User: The target is a methyltransferase type 12 domain-containing protein from Streptomyces.

Target sequence: MTAVERARWEHHFARGRGFRGVAERELRLLGEAVRPRAGARALDIGCGLGTYAAALAGLGYDTLAVDWAHAAVAATRDRYAGLEPRLRVRRLDFEDADEVAARLPRAGFDLVTMRLVLAFMTDKRAVADRVRGLLAPGGAWVVTTPLVERLPPDRRFIGLTTEDVAVVTEGWARGEWYDLEAGGVRCFVLRV

Starting minibinder: MVEVNEKDIKPSRSLSGNLIVHFRDPDSEIRLHISIPPEDAKSKEAVLKAVRDRLEEFRRERR

Predicted starting complex, target first:
């Protein structure tokens, strides 16, 4: 993510503005797809105001939420302190390979999620490889994203292109997917 | 026993040449996919078996 993009997002989070809320249908489909089990470990990357990470905790996951934005981490902590220790939040730049290697356990998570954040990451292949290293056996990566071909031209920067999807989904043996918001947003569940 | 209709299967190729097969469980809003190495996708029967096996796994987990 560029410095300009990061400054814009830091400003949004500081004003209490974040990603879209999580609708009941989205939560139902997520639960059906990932089949949570009590005490499984989740990592939510790019947690914003923490709404999705809190939903993962509500499904029974021991959840770690991370974001590079100080205001996002502060907002998540403020909003969801009552969910500790099942939901914990830390500042971490997932695009920094050395920071991730130093601070997150290899094979440490049964579920890794990115909701509405992957489009803003620069090297999506490196990101996908990094996620693979963090997944425990039987784990899944859940990517929720707009698709560029379904966005108006002035909103395309928030979505994945067909090429992005091909790169991100390469090397996963199986999975699930479903559409949200009348097909404007897709959720990919990727499994080894 | 899970029945799979061939017309419900939508194959494509991954960047590395694997056969990507998208299919559905008609009783679910969730769609499925598998990625099959070329050496394991040498016949229609092998592909249909892989699809059936995945669909049965999906349904079993949700019973």
């Amino acid at each position: 993510m560029t410095a300009v993009e990061r400054a814009r997002w830091e400003h949004h989070f500081a004003r209490g503005r974040g990603f879209r809320g999580v609708a009941e249908r989205e939560l139902r489909l997520l639960g059906e797809a990932v089949r949570p089990r009590a005490g499984a470990r989740a990592l939510d990357i790019g947690c914003g105001l923490g709404t999705y990470a809190a939903a993962l905790a509500g499904l029974g996951y021991d959840t770690l939420a991370v974001d590079w934005a100080h205001a996002a981490v502060a907002a998540t902590r403020d909003r969801y302190a009552g969910l500790e220790p099942r939901l914990r939040v830390r500042r971490l730049d997932f695009e920094d390979a050395d920071e991730v290697a130093a601070r997150l356990p290899r094979a440490g998570f049964d579920l890794v999620t990115m909701r509405l954040v992957l489009a803003f990451m620069t090297d999506k292949r490196a990101v996908a490889d990094r996620v693979r290293g963090l997944l425990a056996p039987g784990g899944a990566w859940v990517v929720t994203t707009p698709l560029v071909e379904r966005l108006p031209p002035d909103r395309r920067f928030i979505g994945l292109t067909t090429e992005d999807v091909a790169v991100v989904t390469e090397g996963w043996a199986r999975g699930e997917w479903y559409d949200l918001e009348a097909g404007g947003v897709r959720c990919f569940v990727l499994r080894v | 026993m899970v029945e799979v209709n061939e017309k419900d299967i939508k194959p494509s190729r991954s960047l590395s040449g694997n056969l990507i097969v998208h299919f559905r469980d008609p009783d679910s809003e969730i769609r499925l996919h598998i990625s099959i190495p070329p050496e394991d996708a040498k016949s229609k029967e092998a592909v249909l078996k892989a699809v059936r096996d995945r669909l049965e796994e999906f349904r079993r987990e949700r019973r």

Every structure and binding outcome here is a computed prediction, not a measurement.

The first candidate combines Glu29Asp and Arg54Asn. Binder Glu29 forms salt bridges with target Arg25 and Arg28 and rests on Leu29. Binder Arg54 pairs with target Glu176, beside Arg174 and Arg191. Do you estimate that these swaps strengthen, weaken or preserve binding?

Model: They weaken it greatly, by this estimate, and no reliable bound arrangement emerges. The shorter side chains may fall short of their partners, though neither swap can be blamed individually. The starting design remains the current lead.

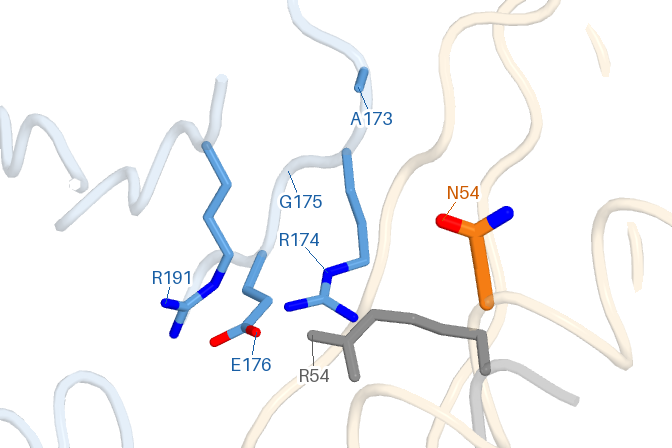
Arg54Asn near target Arg174, Glu176 and Arg191, with the old side chain gray, the new one orange and target residues blue. Here and below, any dashes link polar atoms that lie close in one sampled model; the discussion ignores those that don't recur across predictions.

User: Binder Ile34, on the third strand, only grazes target Ala173 and Arg174. Is Ile34Leu a predicted downgrade from the current lead?

Model: No, a predicted upgrade. Leu34 settles against target Arg174, while binder Arg54 stops packing there. Branching farther from the backbone probably helps leucine reach the arginine's hydrocarbon stem. This becomes the current lead.

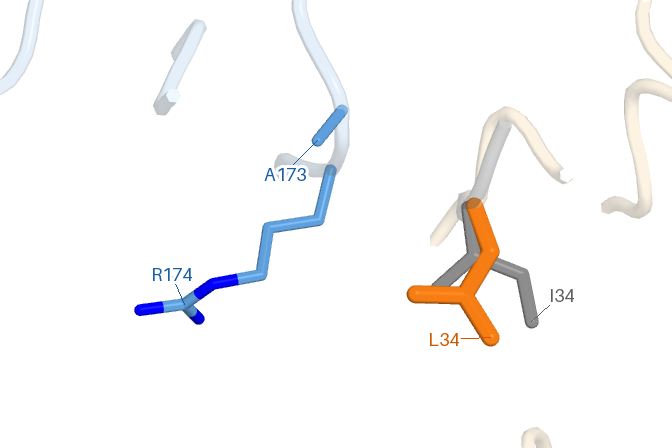
Ile34Leu beside target Ala173 and Arg174.

User: Binder Ile30, in a loop, nestles against target Glu32, Ala33 and Glu176. Does Ile30Phe leave modelled binding increased, decreased or unchanged?

Model: Sharply decreased, in the model. Phe30 adds target Leu29 and Tyr178 to its neighbors, and binder Arg54 and Phe58 gain packing. However, binder His22, Leu34 and Arg62 lose contacts with target Trp177, Arg174 and Arg35, respectively. The ring may be too bulky, shifting the rest of the interface. Ile30 stays.

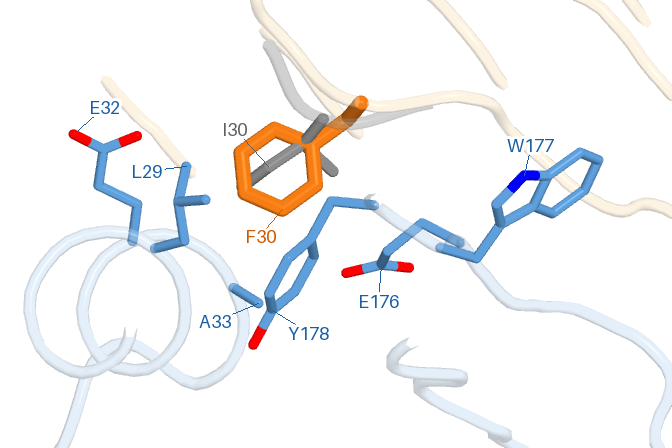
Ile30Phe among target Leu29, Glu32, Ala33, Glu176 and Tyr178.

User: Binder Arg54, in the helix, still pairs with target Glu176 near Arg174 and Arg191. Is Arg54Pro an expected improvement?

Model: No, it's a large predicted step backward. The binder sits differently, and Pro54 makes no lasting contact with the target. Proline cannot form the salt bridge and probably distorts the helix, so the swap is dropped.

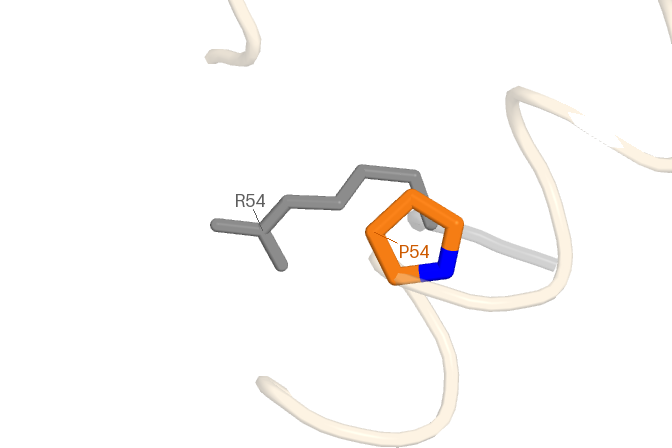
Arg54Pro, with the old binder laid onto the new pose.

User: Binder Glu29 lies in a loop, against target Leu29 and paired with Arg25 and Arg28. Does Glu29Trp leave predicted binding unchanged?

Model: No, predicted binding drops steeply, and the binder finds no convincing placement. Tryptophan removes the negative charge and adds bulk. Together with the earlier aspartate candidate, this suggests that the target's arginines need both charge and reach. Glu29 is kept.

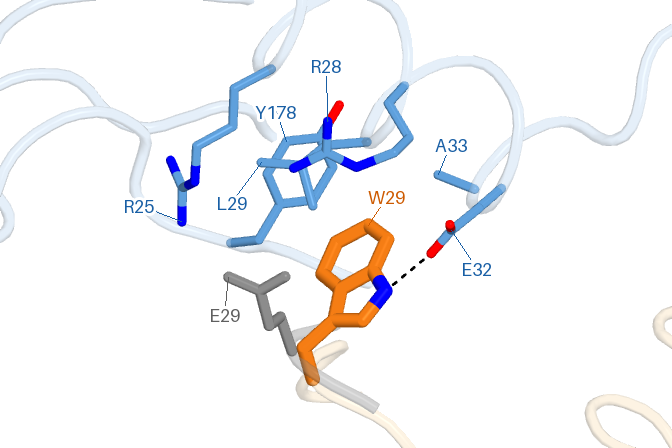
Glu29Trp near target Arg25, Arg28 and Leu29.

User: Consider Ile30Val with His33Leu. Binder Ile30 touches target Glu32, Ala33 and Glu176, while binder His33 lies against target Arg174 and Gly175, bonding backbone to backbone with the glycine. What is your estimate for binding?

Model: Much weaker, by this estimate, with no trustworthy model of the complex. Valine may underfill its site, or leucine may suit the strand poorly, but the pair cannot be separated. Neither is carried forward.

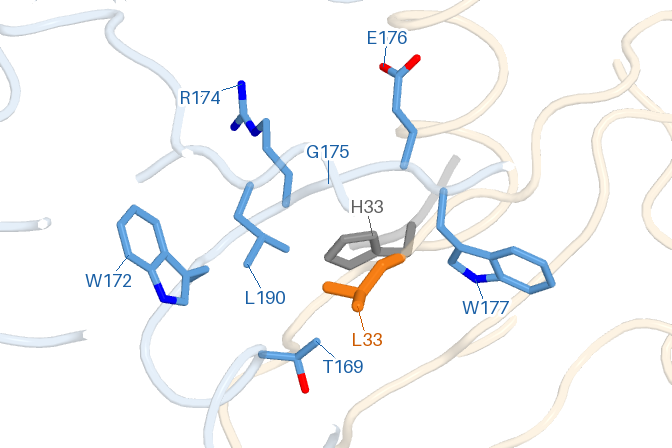
His33Leu near target Arg174, Gly175, Glu176 and Trp177.

User: Binder Arg31, on the third strand, leans on target Trp177, and their backbones hydrogen-bond. Should Arg31Lys count as a predicted downgrade?

Model: No, essentially a lateral move in the prediction. Lys31 keeps the packing and the backbone bond, which presumably depends little on the side chain. The current lead retains Arg31.

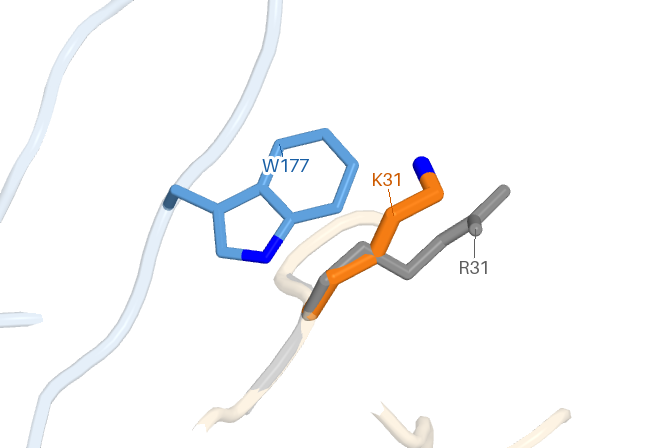
Arg31Lys beside target Trp177.

User: Now take His22Asn with Arg54Tyr. Binder His22, on the second strand, hydrogen-bonds to target Trp177. Binder Arg54 pairs with target Glu176, close to Arg174 and Arg191. How would you classify the effect on modelled binding?

Model: Increased, as modelled. Asn22 keeps the bond to target Trp177, while Tyr54 lies against target Arg174 and hydrogen-bonds to Glu176. Binder Ile30 also reaches target Tyr178, and binder Phe58 meets target Glu176. Tyrosine plausibly relieves repulsion between arginines while still offering the glutamate a partner, although Asn22 may contribute. Both swaps enter the current lead.

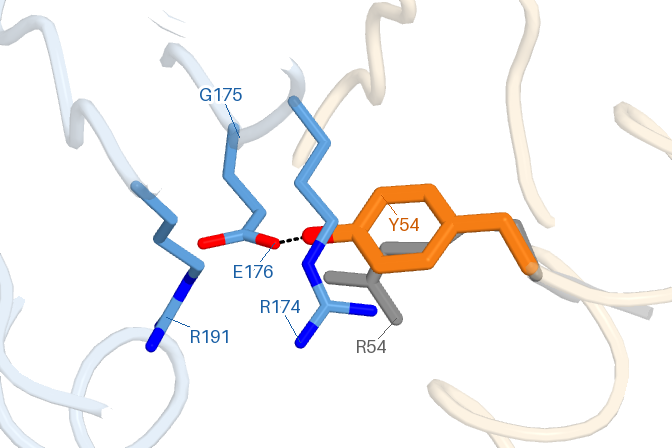
Arg54Tyr near target Arg174, Glu176 and Arg191.

User: Binder Ser35 touches target Ala173 and pairs with its backbone, and binder Tyr54 engages target Arg174 and Glu176. Is Ser35Thr with Tyr54Arg an expected improvement?

Model: No, it's a predicted step backward. Thr35 keeps serine's contacts and adds a hydrogen bond to the backbone of target Trp172. Arg54 regains its salt bridge but again faces the target's arginines, and the packing recently gained by binder Ile30 and Phe58 disappears. That fits a preference for tyrosine, though threonine's share is unknown. The current lead stands.

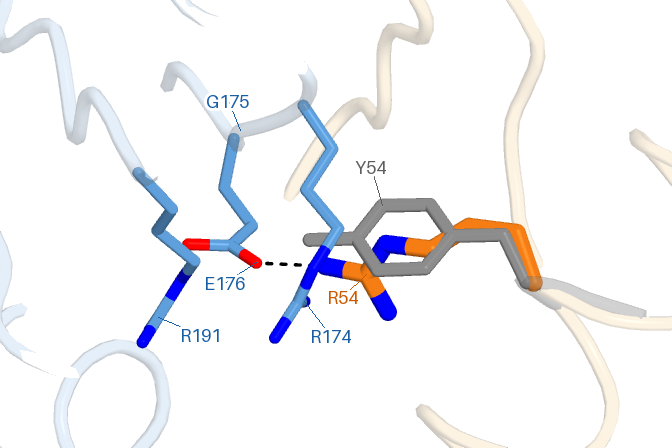
Tyr54Arg near target Arg174, Glu176 and Arg191.

User: Binder Arg62, in the helix, hydrogen-bonds to the backbones of target Glu32 and Ala33, rests on Glu32 and Arg35, and lies near Arg191. Does Arg62Tyr leave computed binding unchanged?

Model: No, computed binding falls a long way. Tyr62 has no stable contact, and binder Ser28, Leu34 and Glu61 lose their holds on target Glu32, Arg174 and Arg35, respectively. Arginine's ability to donate hydrogen bonds to backbone carbonyls seems to outweigh any repulsion from target Arg191. Arg62 stays.

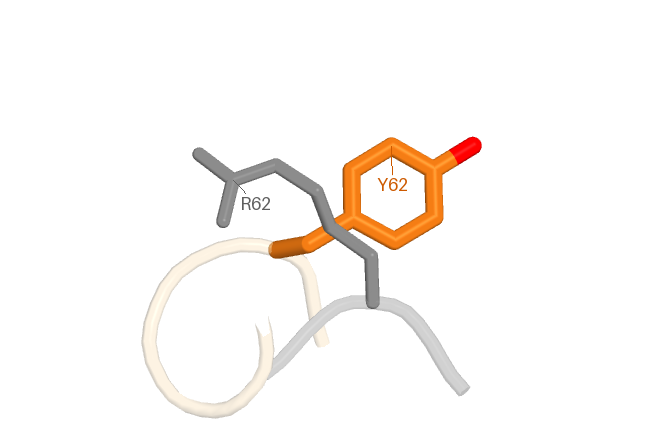
Arg62Tyr, with the old binder laid onto the new pose.

User: Binder Ile30 now sits among target Glu32, Ala33, Glu176 and Tyr178. Would you estimate that Ile30Tyr strengthens, weakens or preserves binding?

Model: It weakens it substantially, by this estimate. Tyr30 hydrogen-bonds to target Glu32 and the backbone of Leu29, and binder Ser14 gains a bond to target Glu170. But binder Ser28 releases target Glu32, and binder Tyr54 trades target Glu176 for the Gly175 backbone. As with phenylalanine, the ring probably displaces its neighbors. Ile30 is retained.

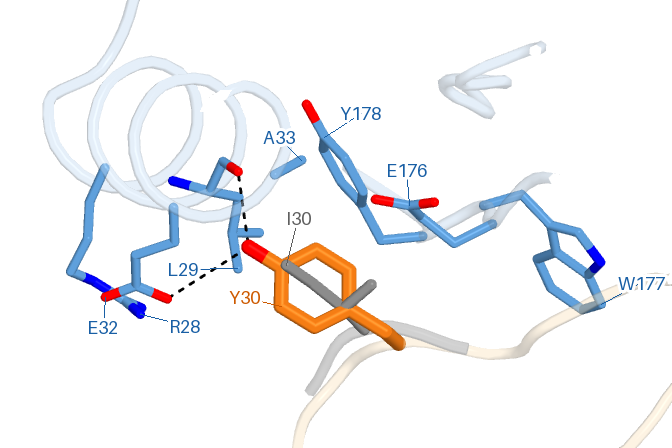
Ile30Tyr among target Leu29, Glu32, Ala33, Glu176 and Tyr178.

User: Binder Arg31 has its backbone bond and packing with target Trp177. Is Arg31Asn a predicted downgrade?

Model: No, it is predicted to be about level. Asn31 keeps both and adds a hydrogen bond to that tryptophan's backbone, while binder Ser28 loses target Glu32 and binder Ile30 loses target Tyr178. Positive charge appears dispensable here. The current lead is unchanged.

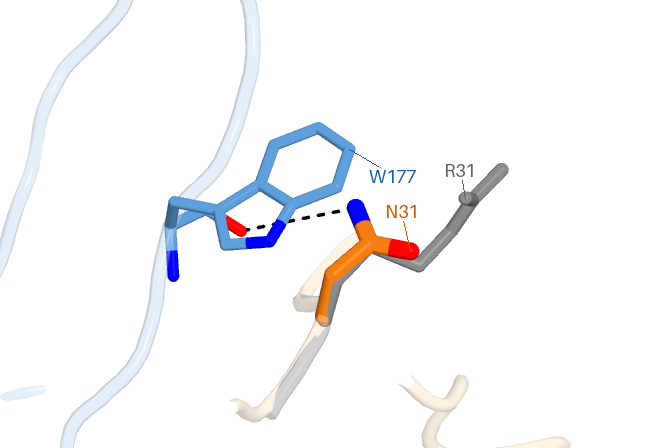
Arg31Asn beside target Trp177.

User: Binder Ser28, in a loop, hydrogen-bonds to target Glu32. With Ser28Asp, is expected binding increased, decreased or unchanged?

Model: Greatly decreased, in the prediction. Asp28 makes no persistent contact, although binder Ile30 picks up target Leu29. Replacing a hydroxyl donor with a negative charge likely turns attraction to the glutamate into repulsion. Ser28 stays.

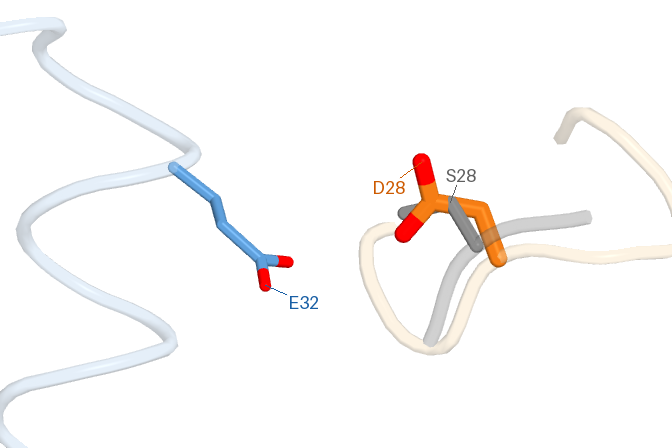
Ser28Asp near target Glu32.

User: Another candidate pairs Arg31Asn with Lys49Ala. Binder Arg31 contacts target Trp177, while binder Lys49, in the helix, has no regular partner on the target. Is this a predicted improvement?

Model: No, it's on par in the model. Asn31 again keeps its contacts and adds a bond to the backbone of target Trp177, and binder Ile30 loses target Tyr178. Ala49 also stays clear of the target. Since Arg31Asn alone fares similarly, Lys49Ala seems to matter little. Neither is adopted.

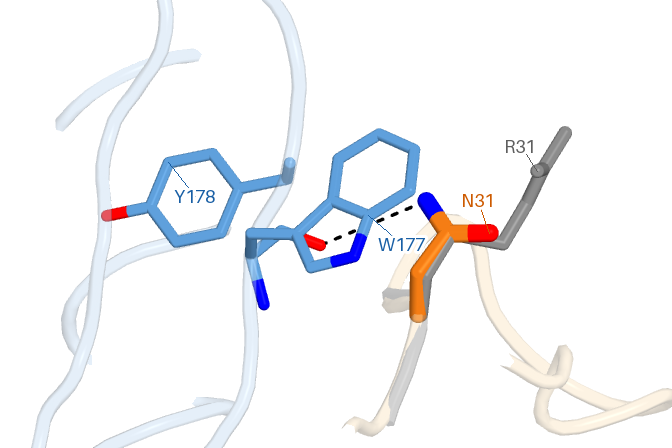
Arg31Asn near target Trp177 and Tyr178.

User: Binder Glu61, in the helix, hydrogen-bonds through its backbone to target Arg35. Does Glu61Asp leave predicted binding unchanged?

Model: Yes, essentially unchanged as predicted. Asp61 makes the same bond, and shortening a side chain probably costs little when the backbone supplies the contact. The current lead keeps Glu61.

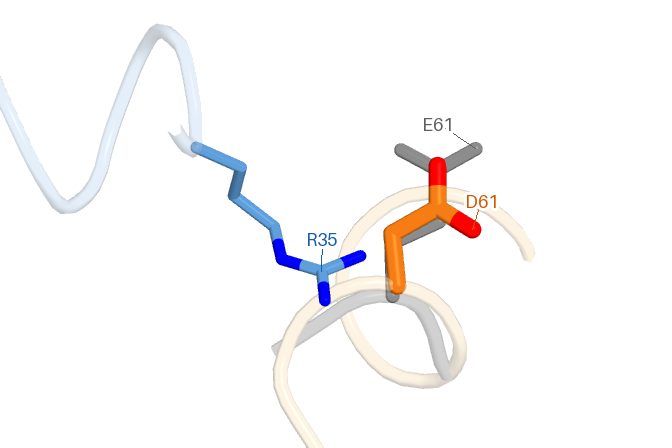
Glu61Asp beside target Arg35.

User: Binder His33 lies against target Arg174 and Gly175 and pairs with the glycine's backbone. What is your estimate of binding with His33Thr?

Model: Preserved, by this estimate. Thr33 gives up the packing but keeps the backbone bond. Threonine suits strands well, so maintaining the pairing may matter more than the histidine ring, though the earlier leucine candidate leaves wider tolerance uncertain. His33 remains.

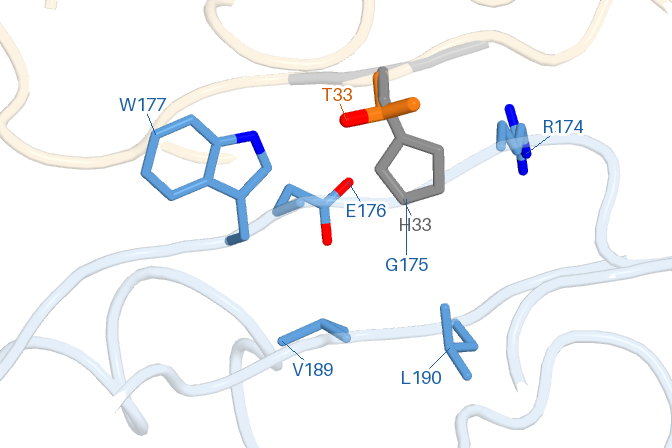
His33Thr near target Arg174, Gly175 and Glu176.

User: Which design comes out best overall, and what does this target want?

Model: The best carries His22Asn, Ile34Leu and Arg54Tyr. It is predicted to bind better than the start, with a confidently modelled interface.

Final sequence: MVEVNEKDIKPSRSLSGNLIVNFRDPDSEIRLHLSIPPEDAKSKEAVLKAVRDYLEEFRRERR

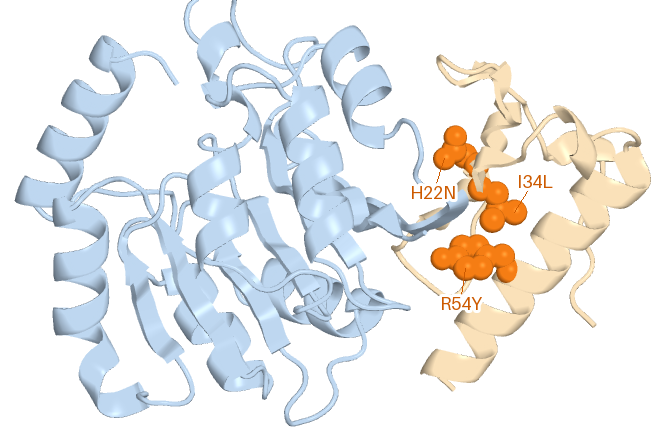
The whole final complex, with the target pale blue, the binder pale orange and side chains that differ from the start as orange spheres.

The predictions favor a binder strand whose positions 31, 33 and 35 pair with the backbones of target Trp177, Gly175 and Ala173. Lysine or asparagine is tolerated at 31, and threonine at 33. Around target Arg174 and Glu176, they favor leucine at binder position 34 and, with less certainty, tyrosine at 54, whose gain came alongside Asn22. Binder Leu15, Ser16, Glu57 and Phe58 also make contacts, but were never varied.

Against the target's helix, the predictions are stricter. They favor binder Ser28 as a hydrogen-bond donor to target Glu32, binder Glu29 as a long acidic partner for target Arg25 and Arg28, binder Ile30 as a medium-sized hydrophobic filler, and binder Arg62 to reach the backbones of target Glu32 and Ala33. They argue against negative charge at binder position 28, aromatic rings at 29, 30 or 62, and proline at 54, even where a swap brings new contacts.